Designing a minibinder against a replication factor A related protein

The target is a replication factor A related protein from Methanobacteriaceae.

Target sequence: MKPEHRMDTISKLEEGAETPVTGRVMKISSPRTFTTRKGREGKLANVIIADDTGELRAVFWTENIKLLKKFREGDVIRIKDVNIRGGFGGRKEAHLMPRSTVEVLDPLEHHHHHH

Starting minibinder: MTEEEYLLYFSDLFEEMFELSDEIKAKPPSKKTDRVLSKFAYLGYQYYNQILAVEDVKKGRITKEERKELQKAMKKHEVSAKKVIKEMKEVLAE

The predicted pose of the binder on its target:
Amino acid sequence: MKPEHRMDTISKLEEGAETPVTGRVMKISSPRTFTTRKGREGKLANVIIADDTGELRAVFWTENIKLLKKFREGDVIRIKDVNIRGGFGGRKEAHLMPRSTVEVLDPLEHHHHHH
Amino acid sequence: MTEEEYLLYFSDLFEEMFELSDEIKAKPPSKKTDRVLSKFAYLGYQYYNQILAVEDVKKGRITKEERKELQKAMKKHEVSAKKVIKEMKEVLAE
Repeated sequence: MKPEHRMDTISKLEEGAETPVTGRVMKISSPRTFTTRKGREGKLANVIIADDTGELRAVFWTENIKLLKKFREGDVIRIKDVNIRGGFGGRKEAHLMPRSTVEVLDPLEHHHHHH
Repeated sequence: MTEEEYLLYFSDLFEEMFELSDEIKAKPPSKKTDRVLSKFAYLGYQYYNQILAVEDVKKGRITKEERKELQKAMKKHEVSAKKVIKEMKEVLAE
């Protein structure tokens, strides 16, 4: 029996869990900035990851934005210490925590311009 | 209450959370500080989504059922924000 098969699939993630998640990076949205009425800035970026059971939206908050430079679309990544939450419309999301890390498990070869 | 009025009230709660977050970030990192800052970040993401959704309401780009679901979510996030503010204050009091 292989426990990691049972524990790692996107479809099996439960709301409230603090858990690693693994998937192939399907899309990296550009970071967006919003400003509060008192001039405070927040930053966020959405990253869609997928495995053979589904897709998951990983939400990178201000302190996590620096992690976006560690990977590219097509990479398989493992994000440590995410909190699984319900999203708008009932979809599950993986929200990174301040100490969350990203490990690239299966890098797609860097995108080269072959001319 | 209109969606715009909900957003204004939530923005006030979020401003308070933002100020508390600065104090919490000045503390040594711990499991408790990480968890409450994660909840703050989640609500910041929901605040951003609410800004976008209110624009959809203003432009008539939302169905009646979507608008009803939006109001339910806004009320839920308001309750969550009050709980997070209480939790942030408890962390700061330790």

All structures and binding effects described here are predicted by computation; none has been measured in a laboratory.

1. What happens when the binder's first helix takes the swaps F14->L and F18->Y? The variant is predicted to bind about as well as the starting design, which remains the running best. Leucine at 14 still rests on the target's F34 and T36 but no longer reaches W61. Tyrosine at 18 keeps the packing on target T36 and R40 and forms a hydrogen bond to the backbone of E41. Gains and losses may simply cancel.

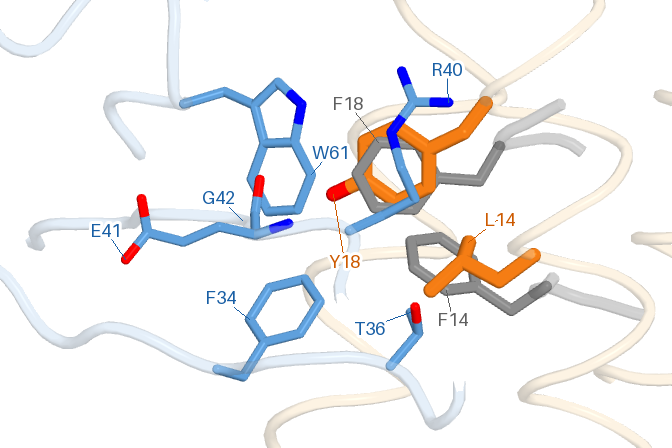
F14->L and F18->Y near target F34, T36, R40, E41 and W61, with old side chains in gray, new ones in orange and target residues in blue. These views use one predicted model apiece and draw its polar contacts as dashes; the discussion ignores those that don't recur across predictions.

2. How do D12->E and Y45->S fare together? They are inferior by the score, and no reliable bound position emerges. In the running best, D12 forms a salt bridge with the target's R37, while Y45, on the second helix, lies across target L44, N46, V59, E93 and H95 and hydrogen bonds to R57. Glutamate preserves the charge, whereas serine discards a whole ring, so position 45 is the likelier culprit, though the pairing leaves that open.

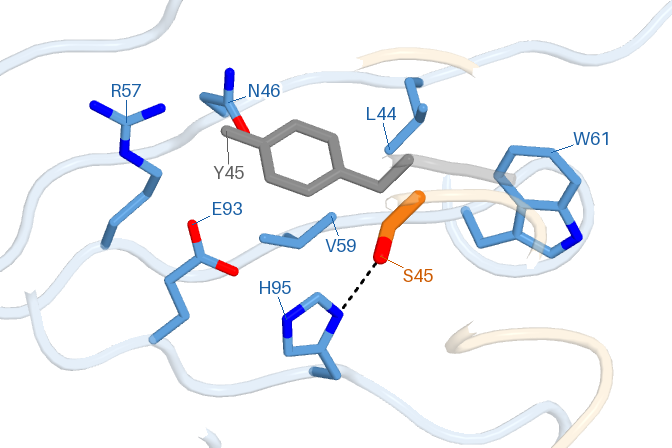
Y45->S beside target L44, N46, R57, V59, E93 and H95.

3. What does S38->G do on its own? Predicted binding is essentially unchanged, and the swap is not kept. The serine, on the binder's second helix, only grazes the target's N83 and the stretch from H95 to P98; glycine grazes M97 and P98. There seems to be little here to lose.

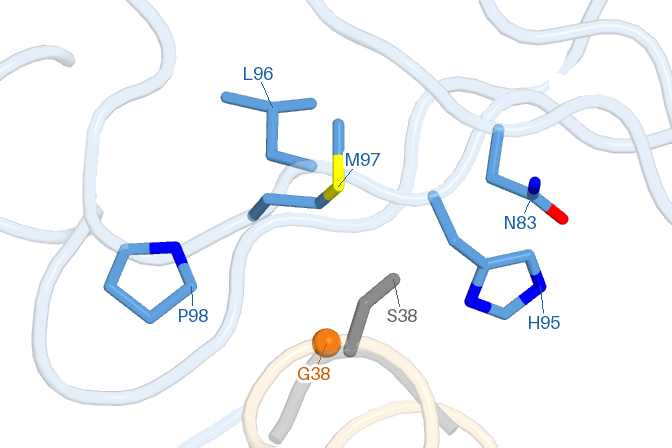
S38->G near target N83, H95, L96, M97 and P98.

4. And Y42->Q with G44->L, both on the second helix? This variant is predicted to bind worse, and its placement on the target is uncertain. Y42 normally packs against the target's R85 and H95, flat groups that suit an aromatic partner, while G44 sits at the edge of contact with target F34 and W61. Removing the ring, crowding the glycine's space, or both could be responsible.

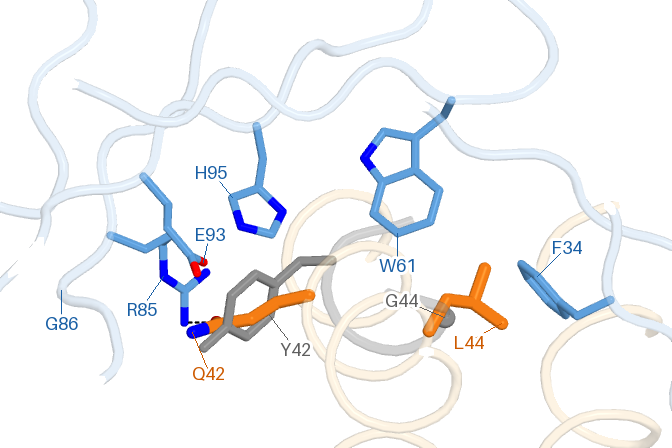
Y42->Q and G44->L with target F34, W61, R85 and H95.

5. What comes of pairing E15->D with V79->K? The variant is superior by the score and becomes the running best. The shorter aspartate retains hydrogen bonds to the target's T36 and the backbone of K38. It gives up the bond to the backbone of target R37, which the binder's S11 now makes instead. A compact acid may fit this loop more neatly. Position 79, on the third helix, has no lasting contact with the target in either form, but its contribution cannot be separated out.

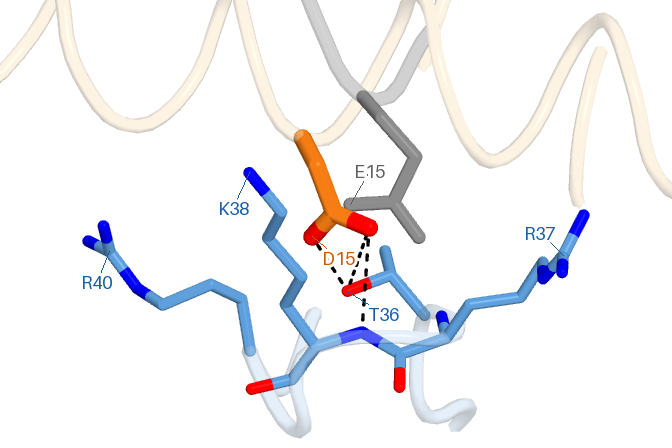
E15->D beside target T36, R37, K38 and R40.

6. How does the first helix respond to F14->D and F18->N? Predicted binding is far worse, with no dependable docked arrangement. In the running best, F14 packs on the target's F34 and W61, and F18 on its T36, R40 and E41. Small polar side chains would leave these surfaces poorly covered, and burying aspartate against aromatic rings is costly. Either swap could account for the drop.

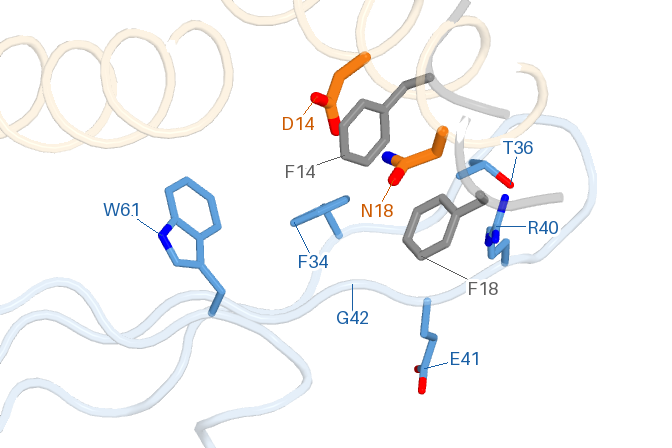
F14->D and F18->N near target F34, T36, R40, E41 and W61.

7. What about the single swap D15->Y? By the score it is far inferior, and the complex can no longer be modelled with confidence. D15 tucks against the target's T36 and K38, hydrogen bonding to the threonine and to the lysine's backbone. Tyrosine is uncharged and much bulkier, so it probably cannot reproduce that close polar fit.

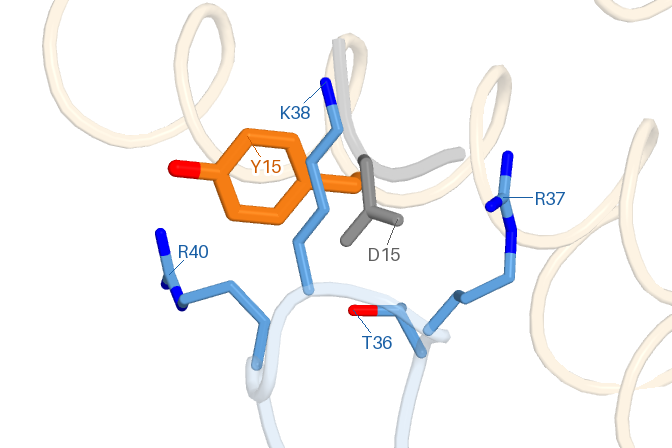
D15->Y with target T36, R37, K38 and R40.

8. Does A41->G, on the second helix, make a difference? It is predicted to bind better and is carried forward as the running best. Alanine packs on the target's W61, whereas glycine hardly meets it. Meanwhile the binder's F18 gains contact with target F34, and its L8 and Y45 lose contact with target R37 and L44, respectively. Glycine usually costs helix stability, but removing the methyl group may let the binder settle more comfortably around the tryptophan.

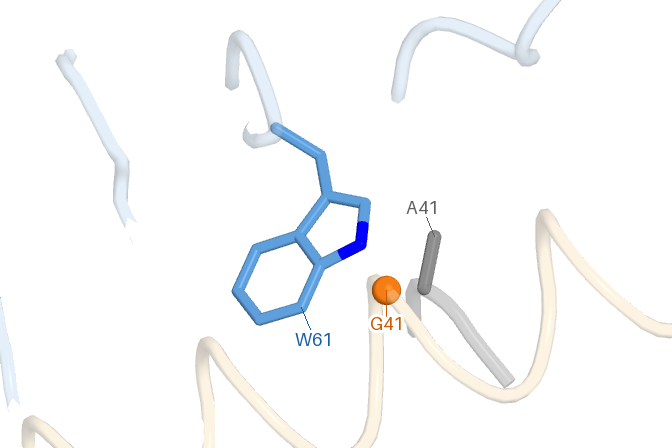
A41->G next to target W61.

9. What follows from combining D22->A and Y47->H? The variant is predicted to bind far worse, and no convincing binding position is found. D22, on the first helix, forms a salt bridge with the target's R40, which alanine cannot make. Y47, on the second, packs on target F34, and histidine offers a smaller, more polar ring. Both losses are plausible causes, and this variant cannot tell them apart.

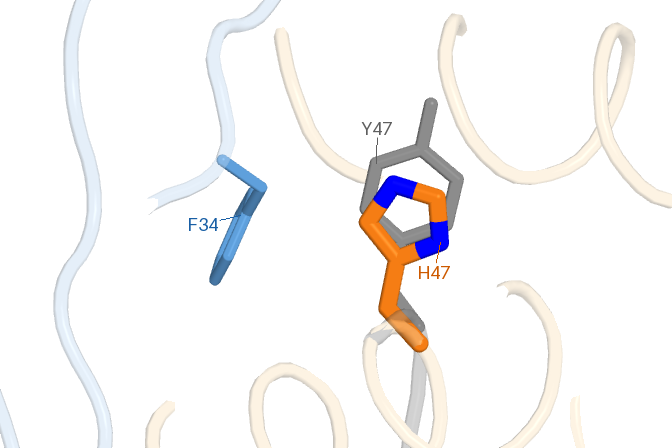
Y47->H next to target F34.

10. Where do S38->E and Y42->W leave the design? The score is about level, so the running best stands. The serine at 38 now packs on the target's M97; glutamate keeps that contact, reaches H95, hydrogen bonds to N83 and forms a salt bridge with R85. Tryptophan at 42 covers target R85 and H95 as tyrosine does. The added contacts bring no net gain, perhaps because exposed polar groups are already well satisfied by water.

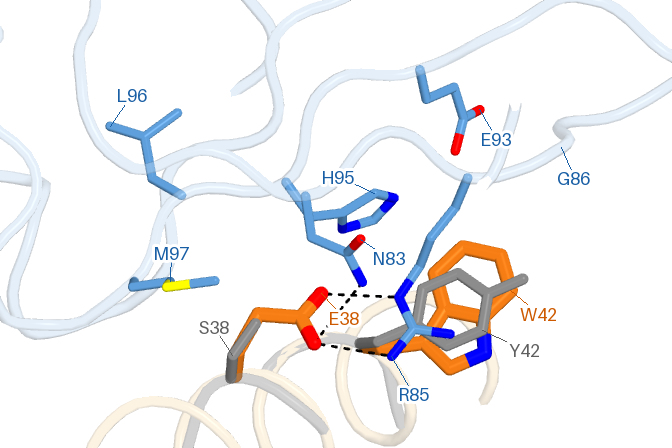
S38->E and Y42->W among target N83, R85, H95 and M97.

11. What is the effect of F14->L alongside Y42->K? This combination is far inferior by the score. Leucine only brushes the target's F34, on which F14 packs. Lysine still lies against target R85 and H95, but replaces a ring with a positive charge beside an arginine. Since F14->L was tolerated in the first variant, suspicion falls on the lysine, although both the background and the partner swap differ here.

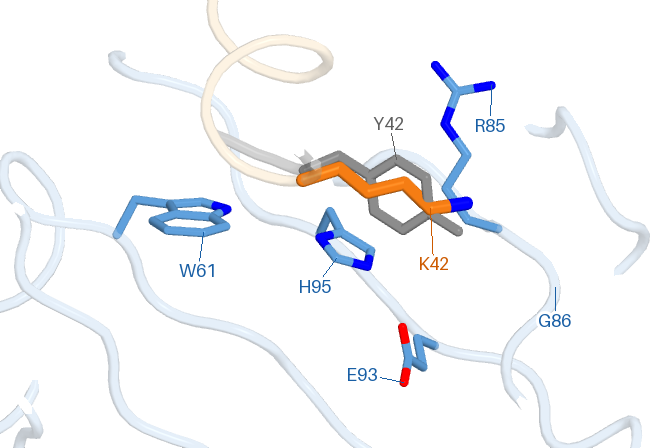
Y42->K near target R85, E93 and H95.

12. How does the binder take F18->L with Y45->R? It is predicted to bind far worse, and where it would sit is unclear. In the running best, F18 spans the target's F34, T36, R40 and E41, while Y45 packs on V59, E93 and H95 and hydrogen bonds to E93. Arginine could in principle pair with that glutamate, but neither replacement is aromatic. Broad rings may matter at one or both positions.

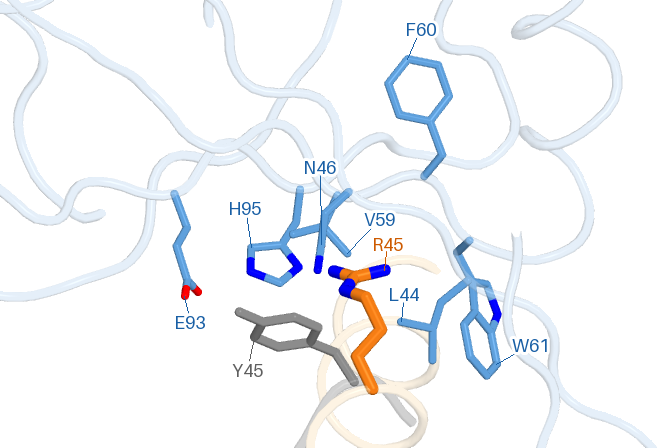
Y45->R, with the variant laid onto the earlier design's pose, near target L44, V59, E93 and H95.

13. What if S38->G is combined with F14->M? The variant is superior by the score, and both swaps enter the running best. Methionine keeps the packing on the target's F34, while glycine loosens the contact with target M97. Elsewhere, the binder's F18 reaches target W61, L8 returns to R37, and D34 hydrogen bonds to the backbone of R99, although Y45 lets go of target E93. Flexible methionine may allow this resettling. S38->G alone made no difference earlier, but that was before G41, so the credit stays shared.

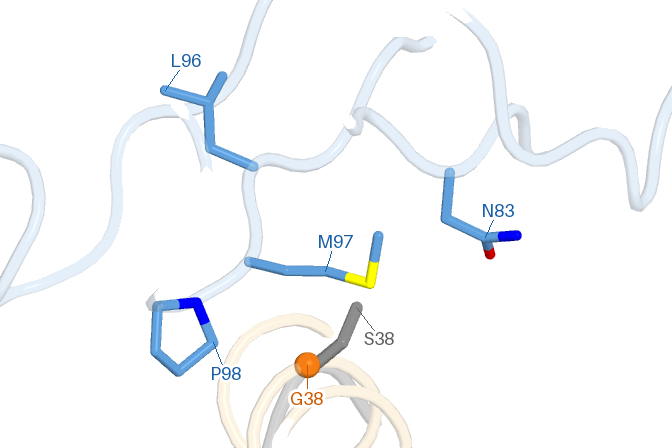
S38->G near target N83, L96, M97 and P98.

14. Do E19->D and A26->K, both on the first helix, change anything? Predicted binding stays about the same, and neither is kept. E19 forms a salt bridge with the target's R40, and aspartate pairs with K38 as well. Position 26 makes no persistent contact before or after. The extra charge pairing yields no visible benefit.

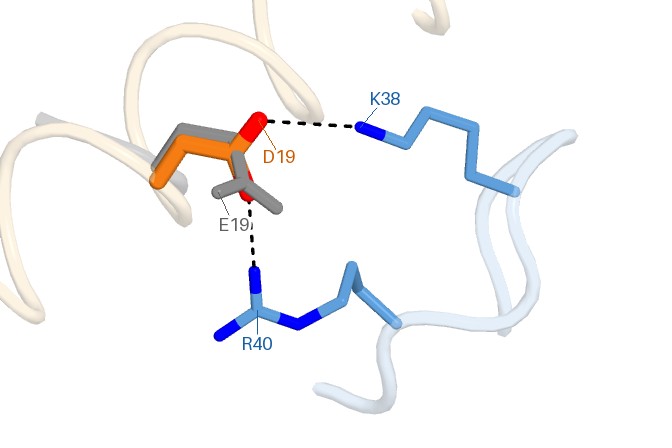
E19->D beside target K38 and R40.

15. And E19->D by itself? The score again holds steady, leaving the running best in place. Aspartate maintains the salt bridge with the target's R40, this time without engaging K38. Either acid appears to serve, perhaps because the long arginine can adjust its reach.

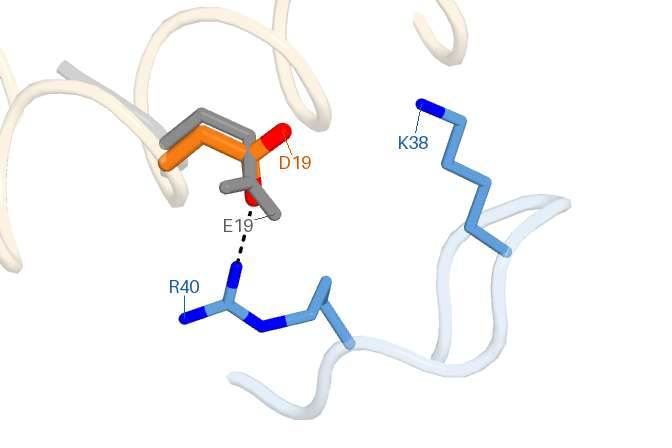
E19->D alone, with target K38 and R40.

16. What do S11->E and D15->L do as a pair? The variant is predicted to bind far worse. Glutamate at 11 preserves the hydrogen bond to the backbone of the target's R37 and adds a salt bridge to that residue. Leucine at 15 packs on target T36, K38 and R40 but cannot make aspartate's hydrogen bonds, and the binder's F18 slips off target W61. Together with D15->Y, this suggests that position 15 needs an acid, though E11 may share the blame.

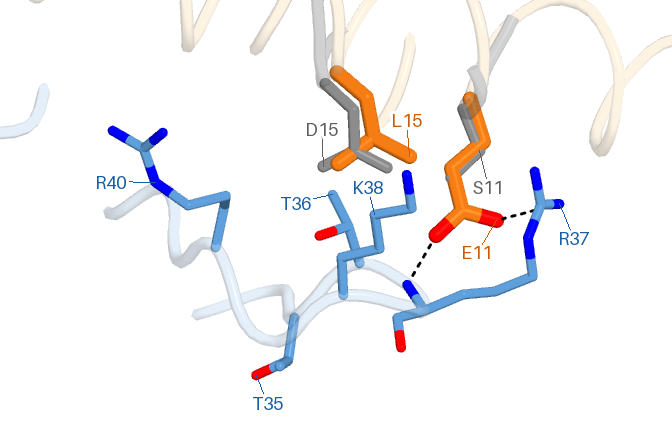
S11->E and D15->L along target T36, R37, K38 and R40.

17. How does K25->V perform with Y48->F? It is inferior by the score. Valine at 25, on the first helix, loses lysine's salt bridge and packing with the target's E63. Phenylalanine at 48, on the second, keeps tyrosine's contacts with target R32, F34 and L44. The binder's F18 also parts from target W61. The lost charge pair is the more obvious explanation, but the missing hydroxyl is not ruled out.

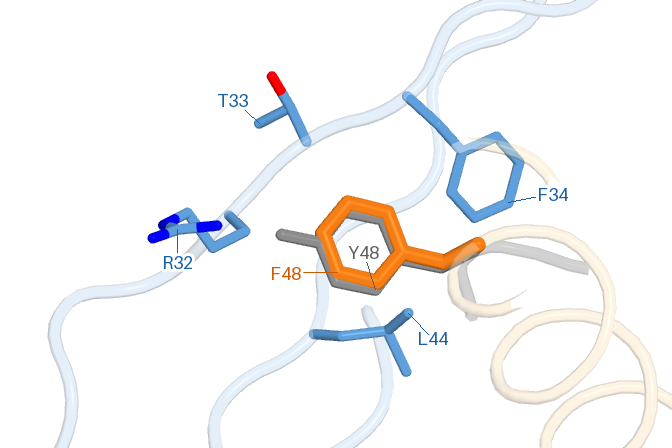
Y48->F against target R32, F34 and L44.

18. What results from R35->K together with G41->A? Predicted binding is worse. Lysine retains arginine's salt bridge with the target's E18, and alanine once again packs on target W61, while the binder's D34 loses its hydrogen bond to the backbone of target R99. The result agrees with the earlier preference for glycine at 41, although the lysine may contribute too.

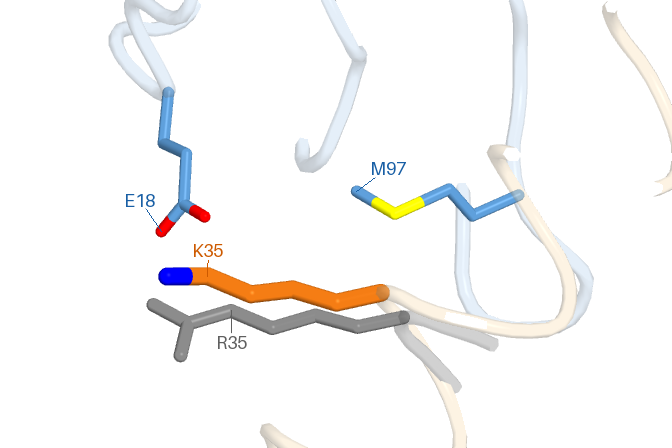
R35->K near target E18 and M97.

19. Does E69->A, on the third helix, matter? The variant is predicted to bind about equally well and is not adopted. Neither side chain makes steady contact with the target, which fits the lack of an effect.

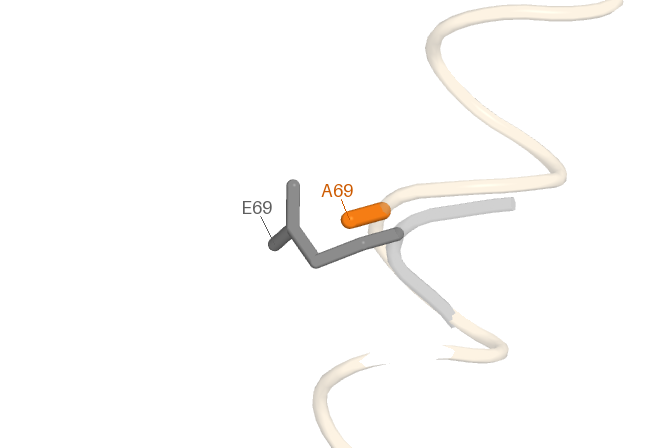
E69->A, with no target residue close enough to be drawn.

The overall best is variant 13, which carries F14->M, E15->D, S38->G, A41->G and V79->K. It is predicted to bind far better than the starting design, and its interface is modelled with confidence.

Final minibinder: MTEEEYLLYFSDLMDEMFELSDEIKAKPPSKKTDRVLGKFGYLGYQYYNQILAVEDVKKGRITKEERKELQKAMKKHEKSAKKVIKEMKEVLAE

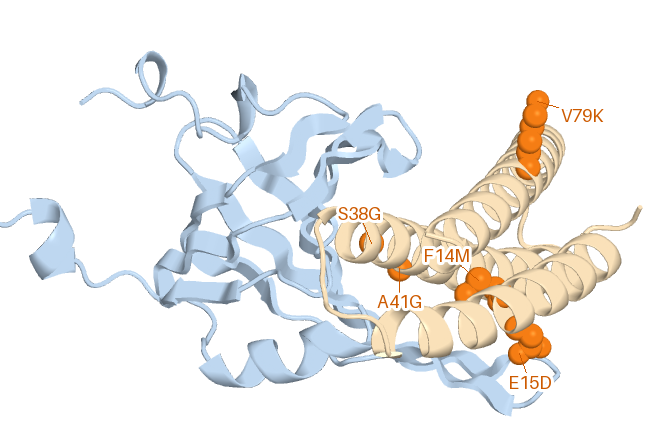
The whole final complex, with the target in pale blue, the binder in pale orange and side chains that differ from the start as orange spheres.

What does this target want from a binder? The predictions favor nonpolar cover for its F34 and W61, supplied by the binder's M14, F18, F40, Y47, Y48 and I51. They also favor aromatic rings at binder positions 18, 42 and 45, the latter two facing target R85 and H95, and L44, V59 and H95, respectively. Tyrosine at 18 and tryptophan at 42 appear tolerated. Most of this evidence comes from paired swaps, and positions 40 and 51 are untested.

Along the target's T36, R37, K38 and R40, the favored binder is polar and acidic: S11, D12, D15, either acid at 19, and D22. Further charge pairs join binder K25 to target E63, binder D34 to target R99, and binder R35 to target E18. Glycine is preferred at binder position 41, beside the target's tryptophan, and is acceptable at 38.

The predictions argue against bulky uncharged residues at binder position 15 and, less directly, against trading the interface's aromatic rings for small polar or charged side chains, or removing the charges at 22 and 25. Adding salt bridges does not by itself promise better predicted binding, while one of the clear gains comes from making a side chain smaller.